The target is a DUF465 domain-containing protein from Alphaproteobacteria: MDPQMIKRHLAQAEQHVAEGEKHLIRQRELIAKLERDGHDTKEATAFLEQLEEMQGMHVADRDRLKNELRNADRT

The starting antibody Fv, with heavy and light chains each numbered sequentially: VH: QVQLVQSGAEVKKPGASVKVSCKAFGYTFTSYGIHWVRQAPGQGLEWVGWISPLYDRTNYAQKFQGRVTMTRDTSISTAYMELSRLRSDDTAVYYCARKDARIRAFDIWGQGTMVTVSS VL: DIQMTQSPSSVSASVGDRVTIACRASESISSYLNWYQQRPGKAPQLLIYAASNLQSGVPSRFSGSGSGTDFTLTINSLQPEDFATYYCQQGHSSPYTFGGGTKLEIK

Predicted complex (target, then binder):
Amino acid sequence: MDPQMIKRHLAQAEQHVAEGEKHLIRQRELIAKLERDGHDTKEATAFLEQLEEMQGMHVADRDRLKNELRNADRT
Amino acid sequence: QVQLVQSGAEVKKPGASVKVSCKAFGYTFTSYGIHWVRQAPGQGLEWVGWISPLYDRTNYAQKFQGRVTMTRDTSISTAYMELSRLRSDDTAVYYCARKDARIRAFDIWGQGTMVTVSS
Amino acid sequence: DIQMTQSPSSVSASVGDRVTIACRASESISSYLNWYQQRPGKAPQLLIYAASNLQSGVPSRFSGSGSGTDFTLTINSLQPEDFATYYCQQGHSSPYTFGGGTKLEIK
């Protein structure tokens, strides 16, 4: 694959990881607020579980593309 | 090929513990949650719990709280389920399955591990 | 916990028949309802996810519908390999509970 195309895909993957981290931070803060206020956290915790699983996929995509770029630069 | 391969069948006495392994092949282990589902002979499917391999975070069905522990070793792409204080009604096939968060479904299942608890 | 109620518990049908299996959730699960097929002695296999989407490699004679609490699996023109047990399962929130299963038997 062309190294410049790999770089564009890597930038996109890094954006997904960064966005996912922002979502995790916000969701954890929401759950903490709900707990302090004595509200039910079931729905918010369910959404956090989804966000964590999606973040795992984003991180793996980024790491795969980093490795592909490293290999392409050796040619 | 993407697959989950589980450890072999176990026979245990009441009060013992069992630890079942689930090794992932052909995909990035940390990208997918690993869920455990059991099936008693002639019965339906029962969700036991799950682990996030990336975050080492677990959630267990209430009936297993205090008796089940789920762990993983990311260096060998392997998840584990340990069930303690075994009873005869824990006799079941135990499956591991990966969950694809994009579709919210268990898209790959291990072959199952039969755990028999008898005196 | 979200209870999943599946009906019927068993059905007898002939090759070529159309069969419909129902699944009801005790509270809304939006469209996060999955269907699995389990042949005797085998692990379950995913058929349909998110109520109506066929998993790769699943024949088009399988279809799913529904949202909220009421869902159906339909098998058109049954084939010999379709005689198995079918489970619905909610993917909405833990615990990720299953229906009681529907055994589809040859008539």
């Amino acid at each position: 694959m062309d190294p410049q195309m790999i770089k564009r895909h890597l930038a996109q993957a890094e954006q997904h990881v960064a966005e996912g981290e922002k979502h995790l931070i916000r969701q954890r803060e929401l759950i903490a607020k709900l707990e302090r206020d004595g509200h039910d956290t079931k729905e918010a915790t369910a959404f956090l579980e989804q966000l964590e699983e999606m973040q795992g996929m984003h991180v793996a995509d980024r790491d795969r593309l980093k490795n592909e770029l490293r290999n392409a630069d050796r040619t | 090929q993407v697959q989950l391969v589980q450890s072999g069948a176990e026979v245990k006495k009441p009060g013992a513990s069992v630890k079942v392994s689930c090794k992932a092949f052909g995909y990035t282990f940390t990208s997918y949650g690993i869920h455990w589902v059991r099936q008693a002979p002639g019965q339906g499917l029962e969700w036991v719990g799950w682990i996030s391999p990336l975050y080492d975070r677990t959630n267990y069905a209430q009936k297993f709280q205090g008796r089940v522990t789920m762990t993983r070793d990311t260096s060998i792409s392997t998840a584990y389920m340990e069930l303690s204080r075994l009873r005869s009604d824990d006799t079941a096939v135990y499956y591991c399955a990966r969950k694809d968060a994009r579709i919210r479904a268990f898209d790959i299942w291990g072959q199952g591990t039969m755990v028999t608890v008898s005196s | 916990d979200i209870q999943m109620t599946q009906s019927p518990s068993s059905v007898s049908a002939s090759v070529g028949d159309r069969v419909t299996i129902a699944c009801r959730a005790s509270e809304s699960i939006s469209s996060y309802l999955n269907w699995y097929q389990q042949r005797p002695g085998k692990a379950p296999q995913l058929l349909i996810y998110a109520a109506s989407n066929l998993q790769s490699g699943v024949p088009s004679r399988f279809s799913g519908s529904g949202s909220g609490t009421d869902f159906t699996l339909t098998i058109n023109s049954l084939q010999p390999e379709d005689f198995a047990t079918y489970y619905c399962q909610q993917g909405h929130s833990s615990p990720y509970t299953f229906g009681g299963g529907t055994k589809l038997e040859i008539k």

The structures and binding effects described here may be plausible, but all are computed rather than measured.

## Heavy Lys99Glu

Here heavy Lys99Glu lowers predicted binding. Lys99, in CDR-H3, lies against target Glu53 and forms a salt bridge with it, whereas the mutant has no reliably modelled binding position. Reversing the charge probably turns attraction into repulsion. The starting design remains the parent sequence, the best so far and the basis for the next mutant.

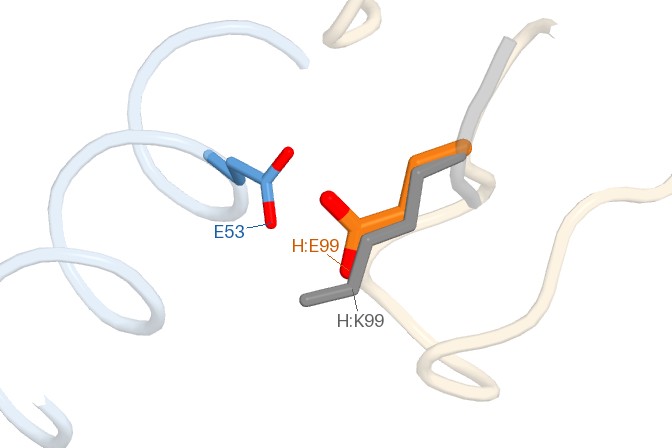
Heavy Lys99Glu overlaid on the parent's pose near target Glu53, with the old side chain gray, the new one orange and target residues blue. The close-ups each come from a single predicted structure, whose polar contacts are dashed; the description keeps to bonds found in a majority of the models.

## Heavy Asp100Val and Ala101Ile

Between the parent sequence and the mutant with heavy Asp100Val and Ala101Ile, the better predicted binder is the parent. In CDR-H3, Asp100 rests against target Met57, and Ala101 against Glu53 and Met54. Hydrophobic side chains can suit methionines, yet this mutant cannot be placed with confidence. The branched replacements may crowd the loop, but their effects cannot be separated, and both are dropped.

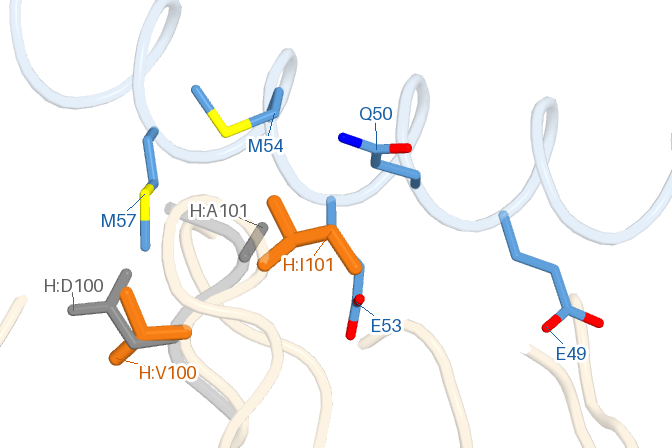
Heavy Asp100Val and Ala101Ile overlaid on the parent's pose, with target Glu49, Gln50, Glu53, Met54 and Met57.

## Heavy Ala101Asp

If you make heavy Ala101Asp, predicted binding goes down. Alanine's methyl group fits against target Glu53 and Met54, while aspartate leaves the docking uncertain. A carboxylate here would probably be repelled by Glu53 and be costly to shield from water. Alanine stays.

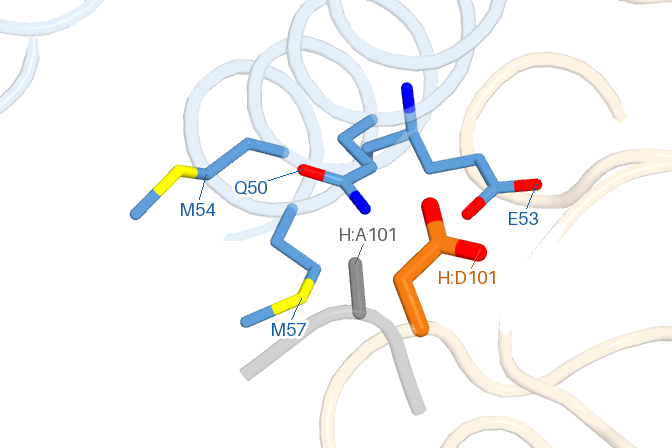
Heavy Ala101Asp with target Gln50, Glu53, Met54 and Met57.

## Heavy Gly33Ile

The heavy Gly33Ile mutant looks like a worse binder than the parent sequence in the predictions. Gly33, in CDR-H1, only grazes target Glu53, and no dependable complex emerges with isoleucine. Its branch next to the backbone may fit poorly in these surroundings, though there are no contacts to confirm that. The substitution is discarded.

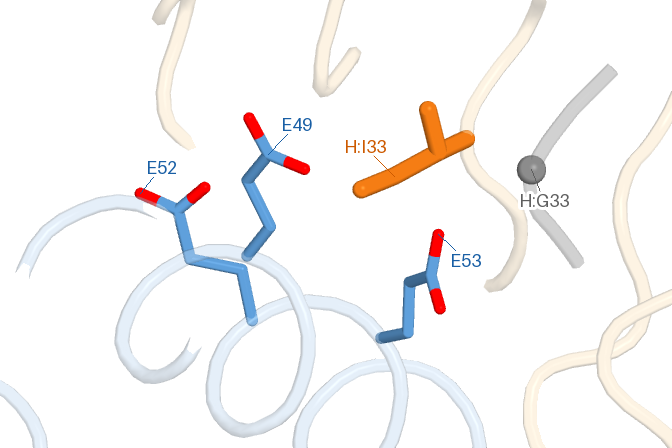
Heavy Gly33Ile with target Glu49, Glu52 and Glu53.

## Light Ser94Tyr

As I read the prediction, light Ser94Tyr is a loss for binding. Ser94, in CDR-L3, hydrogen-bonds to target Glu49; how the mutant meets the target is unresolved. Tyrosine also has a hydroxyl, but carries it beyond a large ring, probably too far out to make the same bond. Serine is retained.

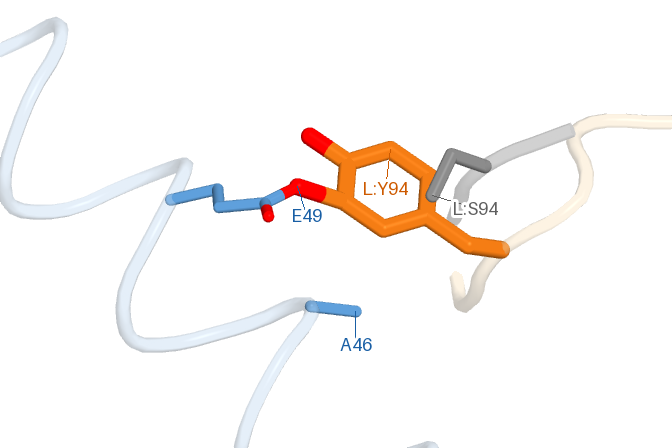
Light Ser94Tyr with target Ala46 and Glu49.

## Heavy Ala101Leu

Here heavy Ala101Leu weakens computed binding. Alanine's fit against target Glu53 and Met54 again gives way to an uncertain complex. Leucine is uncharged, so repulsion cannot explain every setback at this position. Limited room would account for leucine, aspartate and the isoleucine-containing double mutant alike. The parent sequence stands.

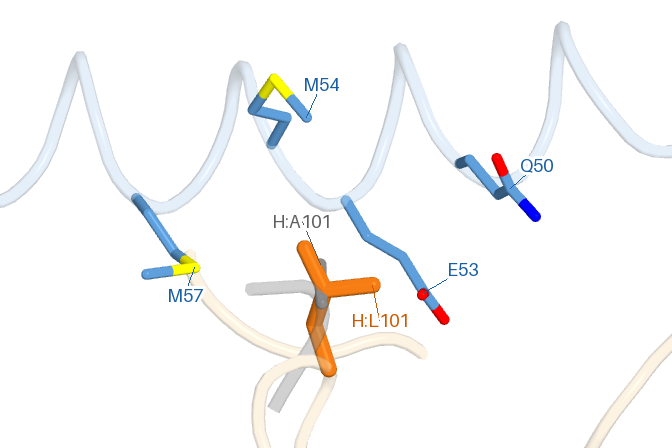
Heavy Ala101Leu with target Gln50, Glu53, Met54 and Met57.

## Heavy Lys99Trp

Of the parent sequence and the heavy Lys99Trp mutant, the parent is expected to bind better. Tryptophan cannot reproduce lysine's salt bridge to target Glu53, and the mutant finds no convincing orientation. With both an acidic and an aromatic replacement faring worse, a flexible, positive side chain seems to matter, and lysine stays.

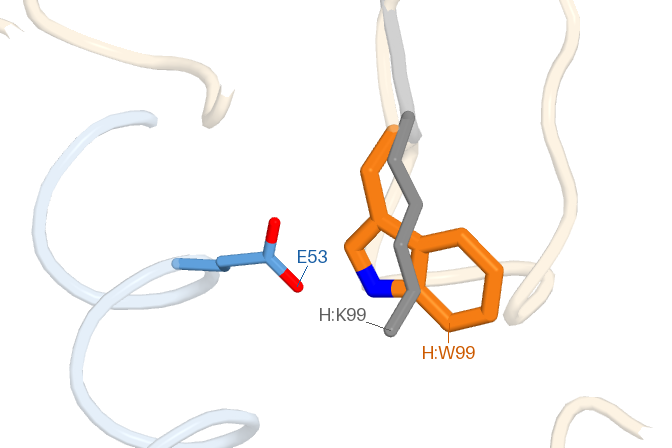
Heavy Lys99Trp overlaid on the parent's pose, with target Glu53.

## Heavy Ser52Asn

If you make heavy Ser52Asn, predicted binding goes up sharply. Ser52, in CDR-H2, has no consistent contact with the target, while the longer asparagine just reaches Glu52 and Glu53. Elsewhere, heavy Ala101 loses its contact with target Met54, and hydrogen bonds disappear from heavy Arg104 to target Gln50 and from light Ser94 to target Glu49.

An amide can donate hydrogen bonds to an acidic surface, but these contacts do not explain so large a gain. This mutant becomes the parent sequence.

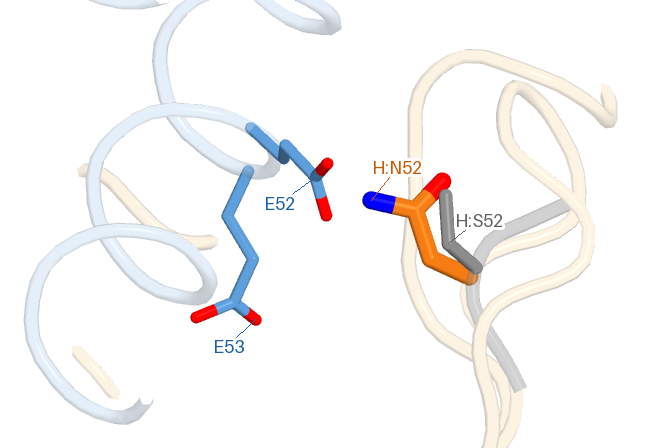
Heavy Ser52Asn with target Glu52 and Glu53.

## Light His92Leu

As modelled, the light His92Leu mutant looks like neither a better nor a worse binder than the parent sequence. Both side chains merely brush target Gln50 from CDR-L3, which suggests that the position is too peripheral for this swap to matter. Histidine is kept.

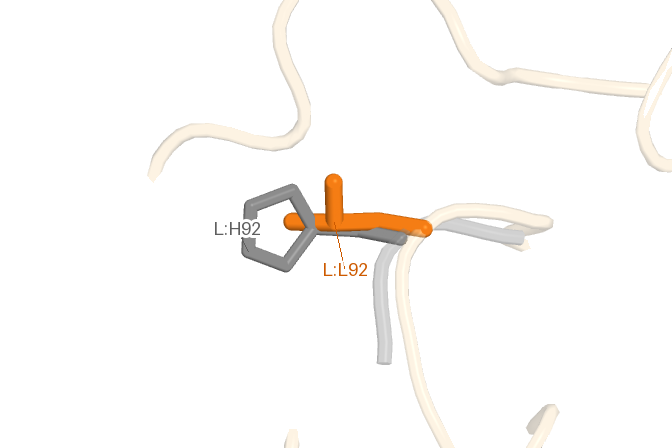
Light His92Leu, with no target residue near enough to be drawn.

## Heavy Gly33Phe

The way I see it, heavy Gly33Phe is a predicted gain for binding. Glycine makes no lasting contact in the current parent, whereas phenylalanine lies against target Glu49, Glu52 and Glu53. Heavy Asn52 now hydrogen-bonds to target Glu52, heavy Tyr55 meets target Gln55, and light Ser94 recovers its bond to target Glu49, although heavy Trp50 loses contact with target Glu53.

Glutamates have nonpolar stems, which a flat ring may cover better than branched isoleucine does. However, isoleucine was tested before Ser52Asn, so shape is not the only difference. Gly33Phe joins the parent sequence.

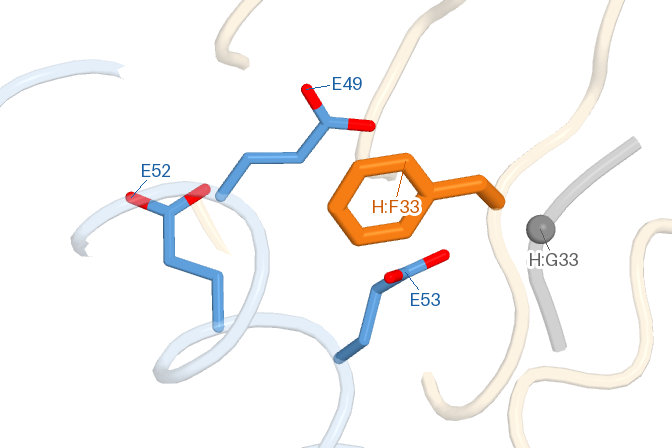
Heavy Gly33Phe with target Glu49, Glu52 and Glu53.

## Heavy Arg57Lys

Here heavy Arg57Lys greatly lowers predicted binding. Arg57, in CDR-H2, lies along target Leu48 and Glu52 and forms a salt bridge with the latter, despite the nearby positive charge of target Arg28. Lysine keeps the bridge but loses the packing. Heavy Asn52 also loses its bond to target Glu52, and heavy Tyr55 its contact with Gln55, while heavy Lys99 gains packing against Glu53.

Charge alone appears insufficient: arginine's longer reach and flat guanidinium group may help seat the whole loop. Arginine stays.

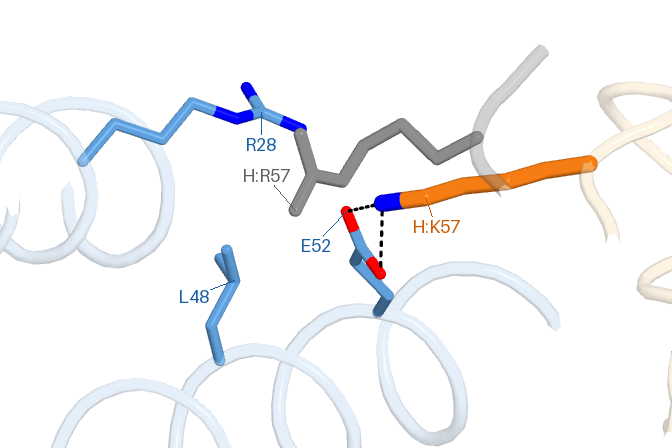
Heavy Arg57Lys with target Arg28, Leu48 and Glu52.

## Light Ser93Met

Between the parent sequence and the light Ser93Met mutant, neither is clearly the better predicted binder. This CDR-L3 position makes no persistent target contact with either side chain, so the added hydrophobic surface presumably goes unused. The substitution is not carried forward.

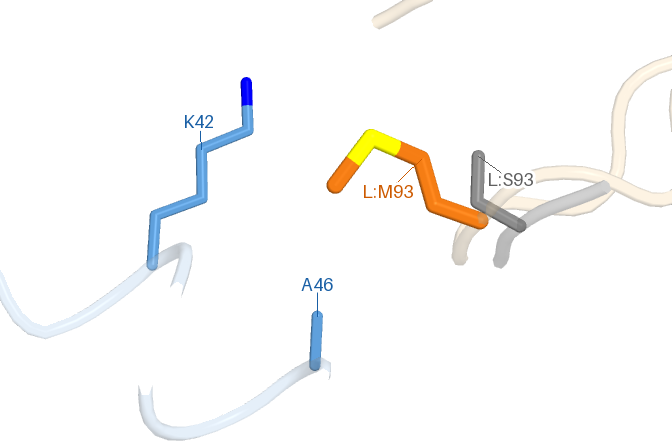
Light Ser93Met with target Lys42 and Ala46.

## Heavy Tyr55Trp

If you make heavy Tyr55Trp, computed binding falls steeply. Tyr55, in CDR-H2, nestles against target Leu24, Glu52 and Gln55 and hydrogen-bonds to Glu21. Tryptophan preserves that packing, and heavy Lys99 gains packing against target Glu53, but the bond to Glu21 is gone. This points to tyrosine's hydroxyl as important, although the larger ring may also fit less comfortably. Tyrosine is retained.

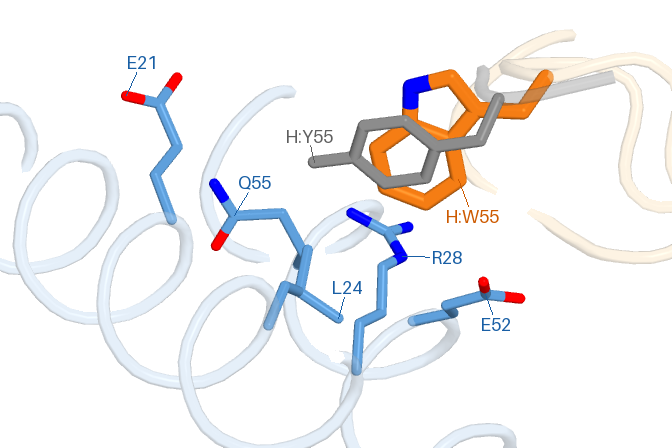
Heavy Tyr55Trp with target Glu21, Leu24, Arg28, Glu52 and Gln55.

## Heavy Tyr55Asn and Arg102Lys

The mutant with heavy Tyr55Asn and Arg102Lys looks like a far worse binder than the parent sequence in the predictions. Asn55 only skims target Arg28 and Glu52, giving up tyrosine's packing and its bond to Glu21. Heavy Asn52 loses its bond to target Glu52, though heavy Leu54 picks up Val59. At position 102 in CDR-H3, arginine and lysine both scarcely reach target Met57.

The contacts suggest that Tyr55Asn is the more disruptive substitution, but this mutant does not isolate it. Neither is kept.

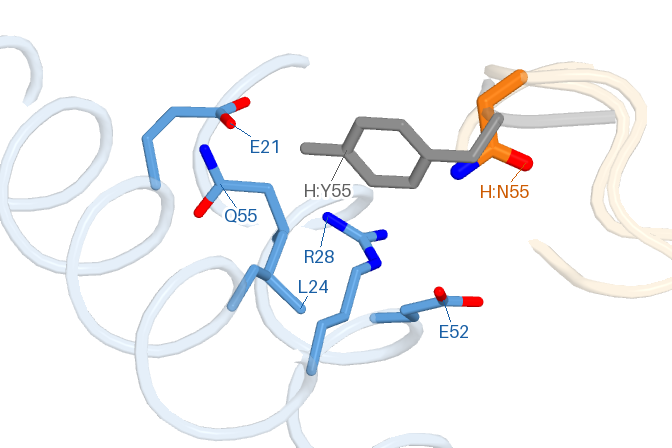
Heavy Tyr55Asn with target Glu21, Leu24, Arg28, Glu52 and Gln55.

## Heavy Leu54Val

I read heavy Leu54Val as a loss for modelled binding. Leu54, in CDR-H2, leans on target Gln55, which valine seems too short to reach, and neighbouring heavy Tyr55 loses that contact too. Heavy Lys99 gains packing against target Glu53 and heavy Arg102 forms a salt bridge with target Asp61, apparently without making up the difference. Leucine stays.

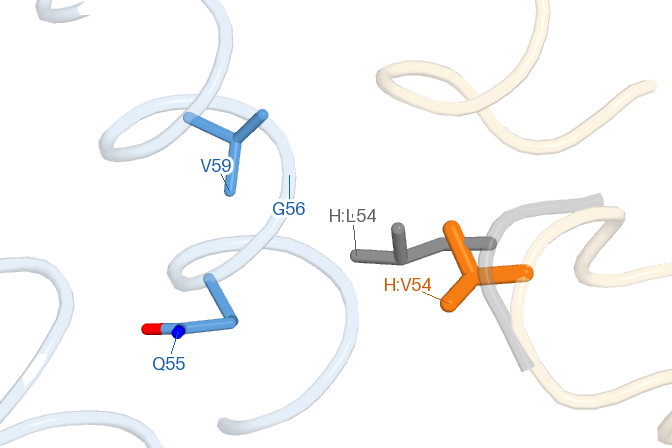
Heavy Leu54Val with target Gln55, Gly56 and Val59.

## Heavy Tyr32Leu and Asp100Asn

Here heavy Tyr32Leu and Asp100Asn together raise predicted binding. Neither position 32 in CDR-H1 nor position 100 in CDR-H3 consistently touches the target in parent or mutant, and heavy Ser31 loses its hydrogen bond to the backbone of target Gly56. The contacts therefore do not explain the gain. Removing a negative charge near an acidic target may help, as may altered loop shape, but neither substitution can be credited alone. Both are carried forward.

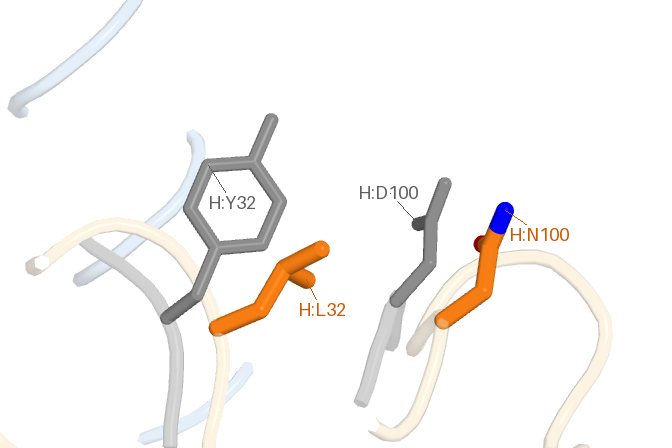
Heavy Tyr32Leu and Asp100Asn, with no target residue near enough to be drawn.

## The resulting design

The best design overall carries heavy Tyr32Leu, Gly33Phe, Ser52Asn and Asp100Asn. Its interface is modelled with confidence, and it is predicted to bind far better than the starting antibody.

Its sequence: VH: QVQLVQSGAEVKKPGASVKVSCKAFGYTFTSLFIHWVRQAPGQGLEWVGWINPLYDRTNYAQKFQGRVTMTRDTSISTAYMELSRLRSDDTAVYYCARKNARIRAFDIWGQGTMVTVSS VL: DIQMTQSPSSVSASVGDRVTIACRASESISSYLNWYQQRPGKAPQLLIYAASNLQSGVPSRFSGSGSGTDFTLTINSLQPEDFATYYCQQGHSSPYTFGGGTKLEIK

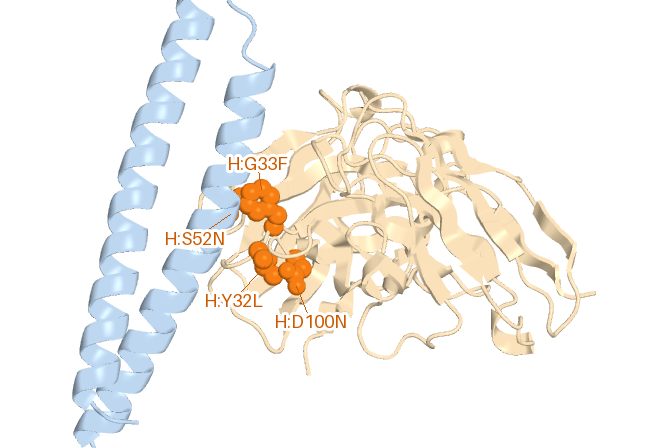
The whole final complex, with the target pale blue, the binder pale orange and side chains that differ from the start as orange spheres.

The predictions favor a binder that meets the target's helical patch of Glu49, Glu52 and Glu53 with positive charges, hydrogen-bond donors and close packing. Heavy Lys99 and Arg57 supply the salt bridges. Heavy Asn52 offers an amide to Glu52, while heavy Trp50 and light Ser94 and Tyr96 hydrogen-bond to Glu49. An aromatic ring at heavy position 33 covers the patch, at least alongside Asn52.

Around this centre, the preferred heavy-chain residues are tyrosine at 55 for target Glu21 and Leu24, leucine at 54 to reach Gln55, and a small alanine at 101 against Glu53 and Met57. Heavy Leu32 and Asn100 are favored as a pair, while the swaps at light 92 and 93 make little difference.

The predictions argue against acidic side chains facing target Glu53, loss of the positive charge at heavy 99, and extra bulk at heavy 101 or light 94. They also disfavor the seemingly conservative swaps at heavy 54, 55 and 57, where the exact reach and hydrogen bonding of each side chain appear to count.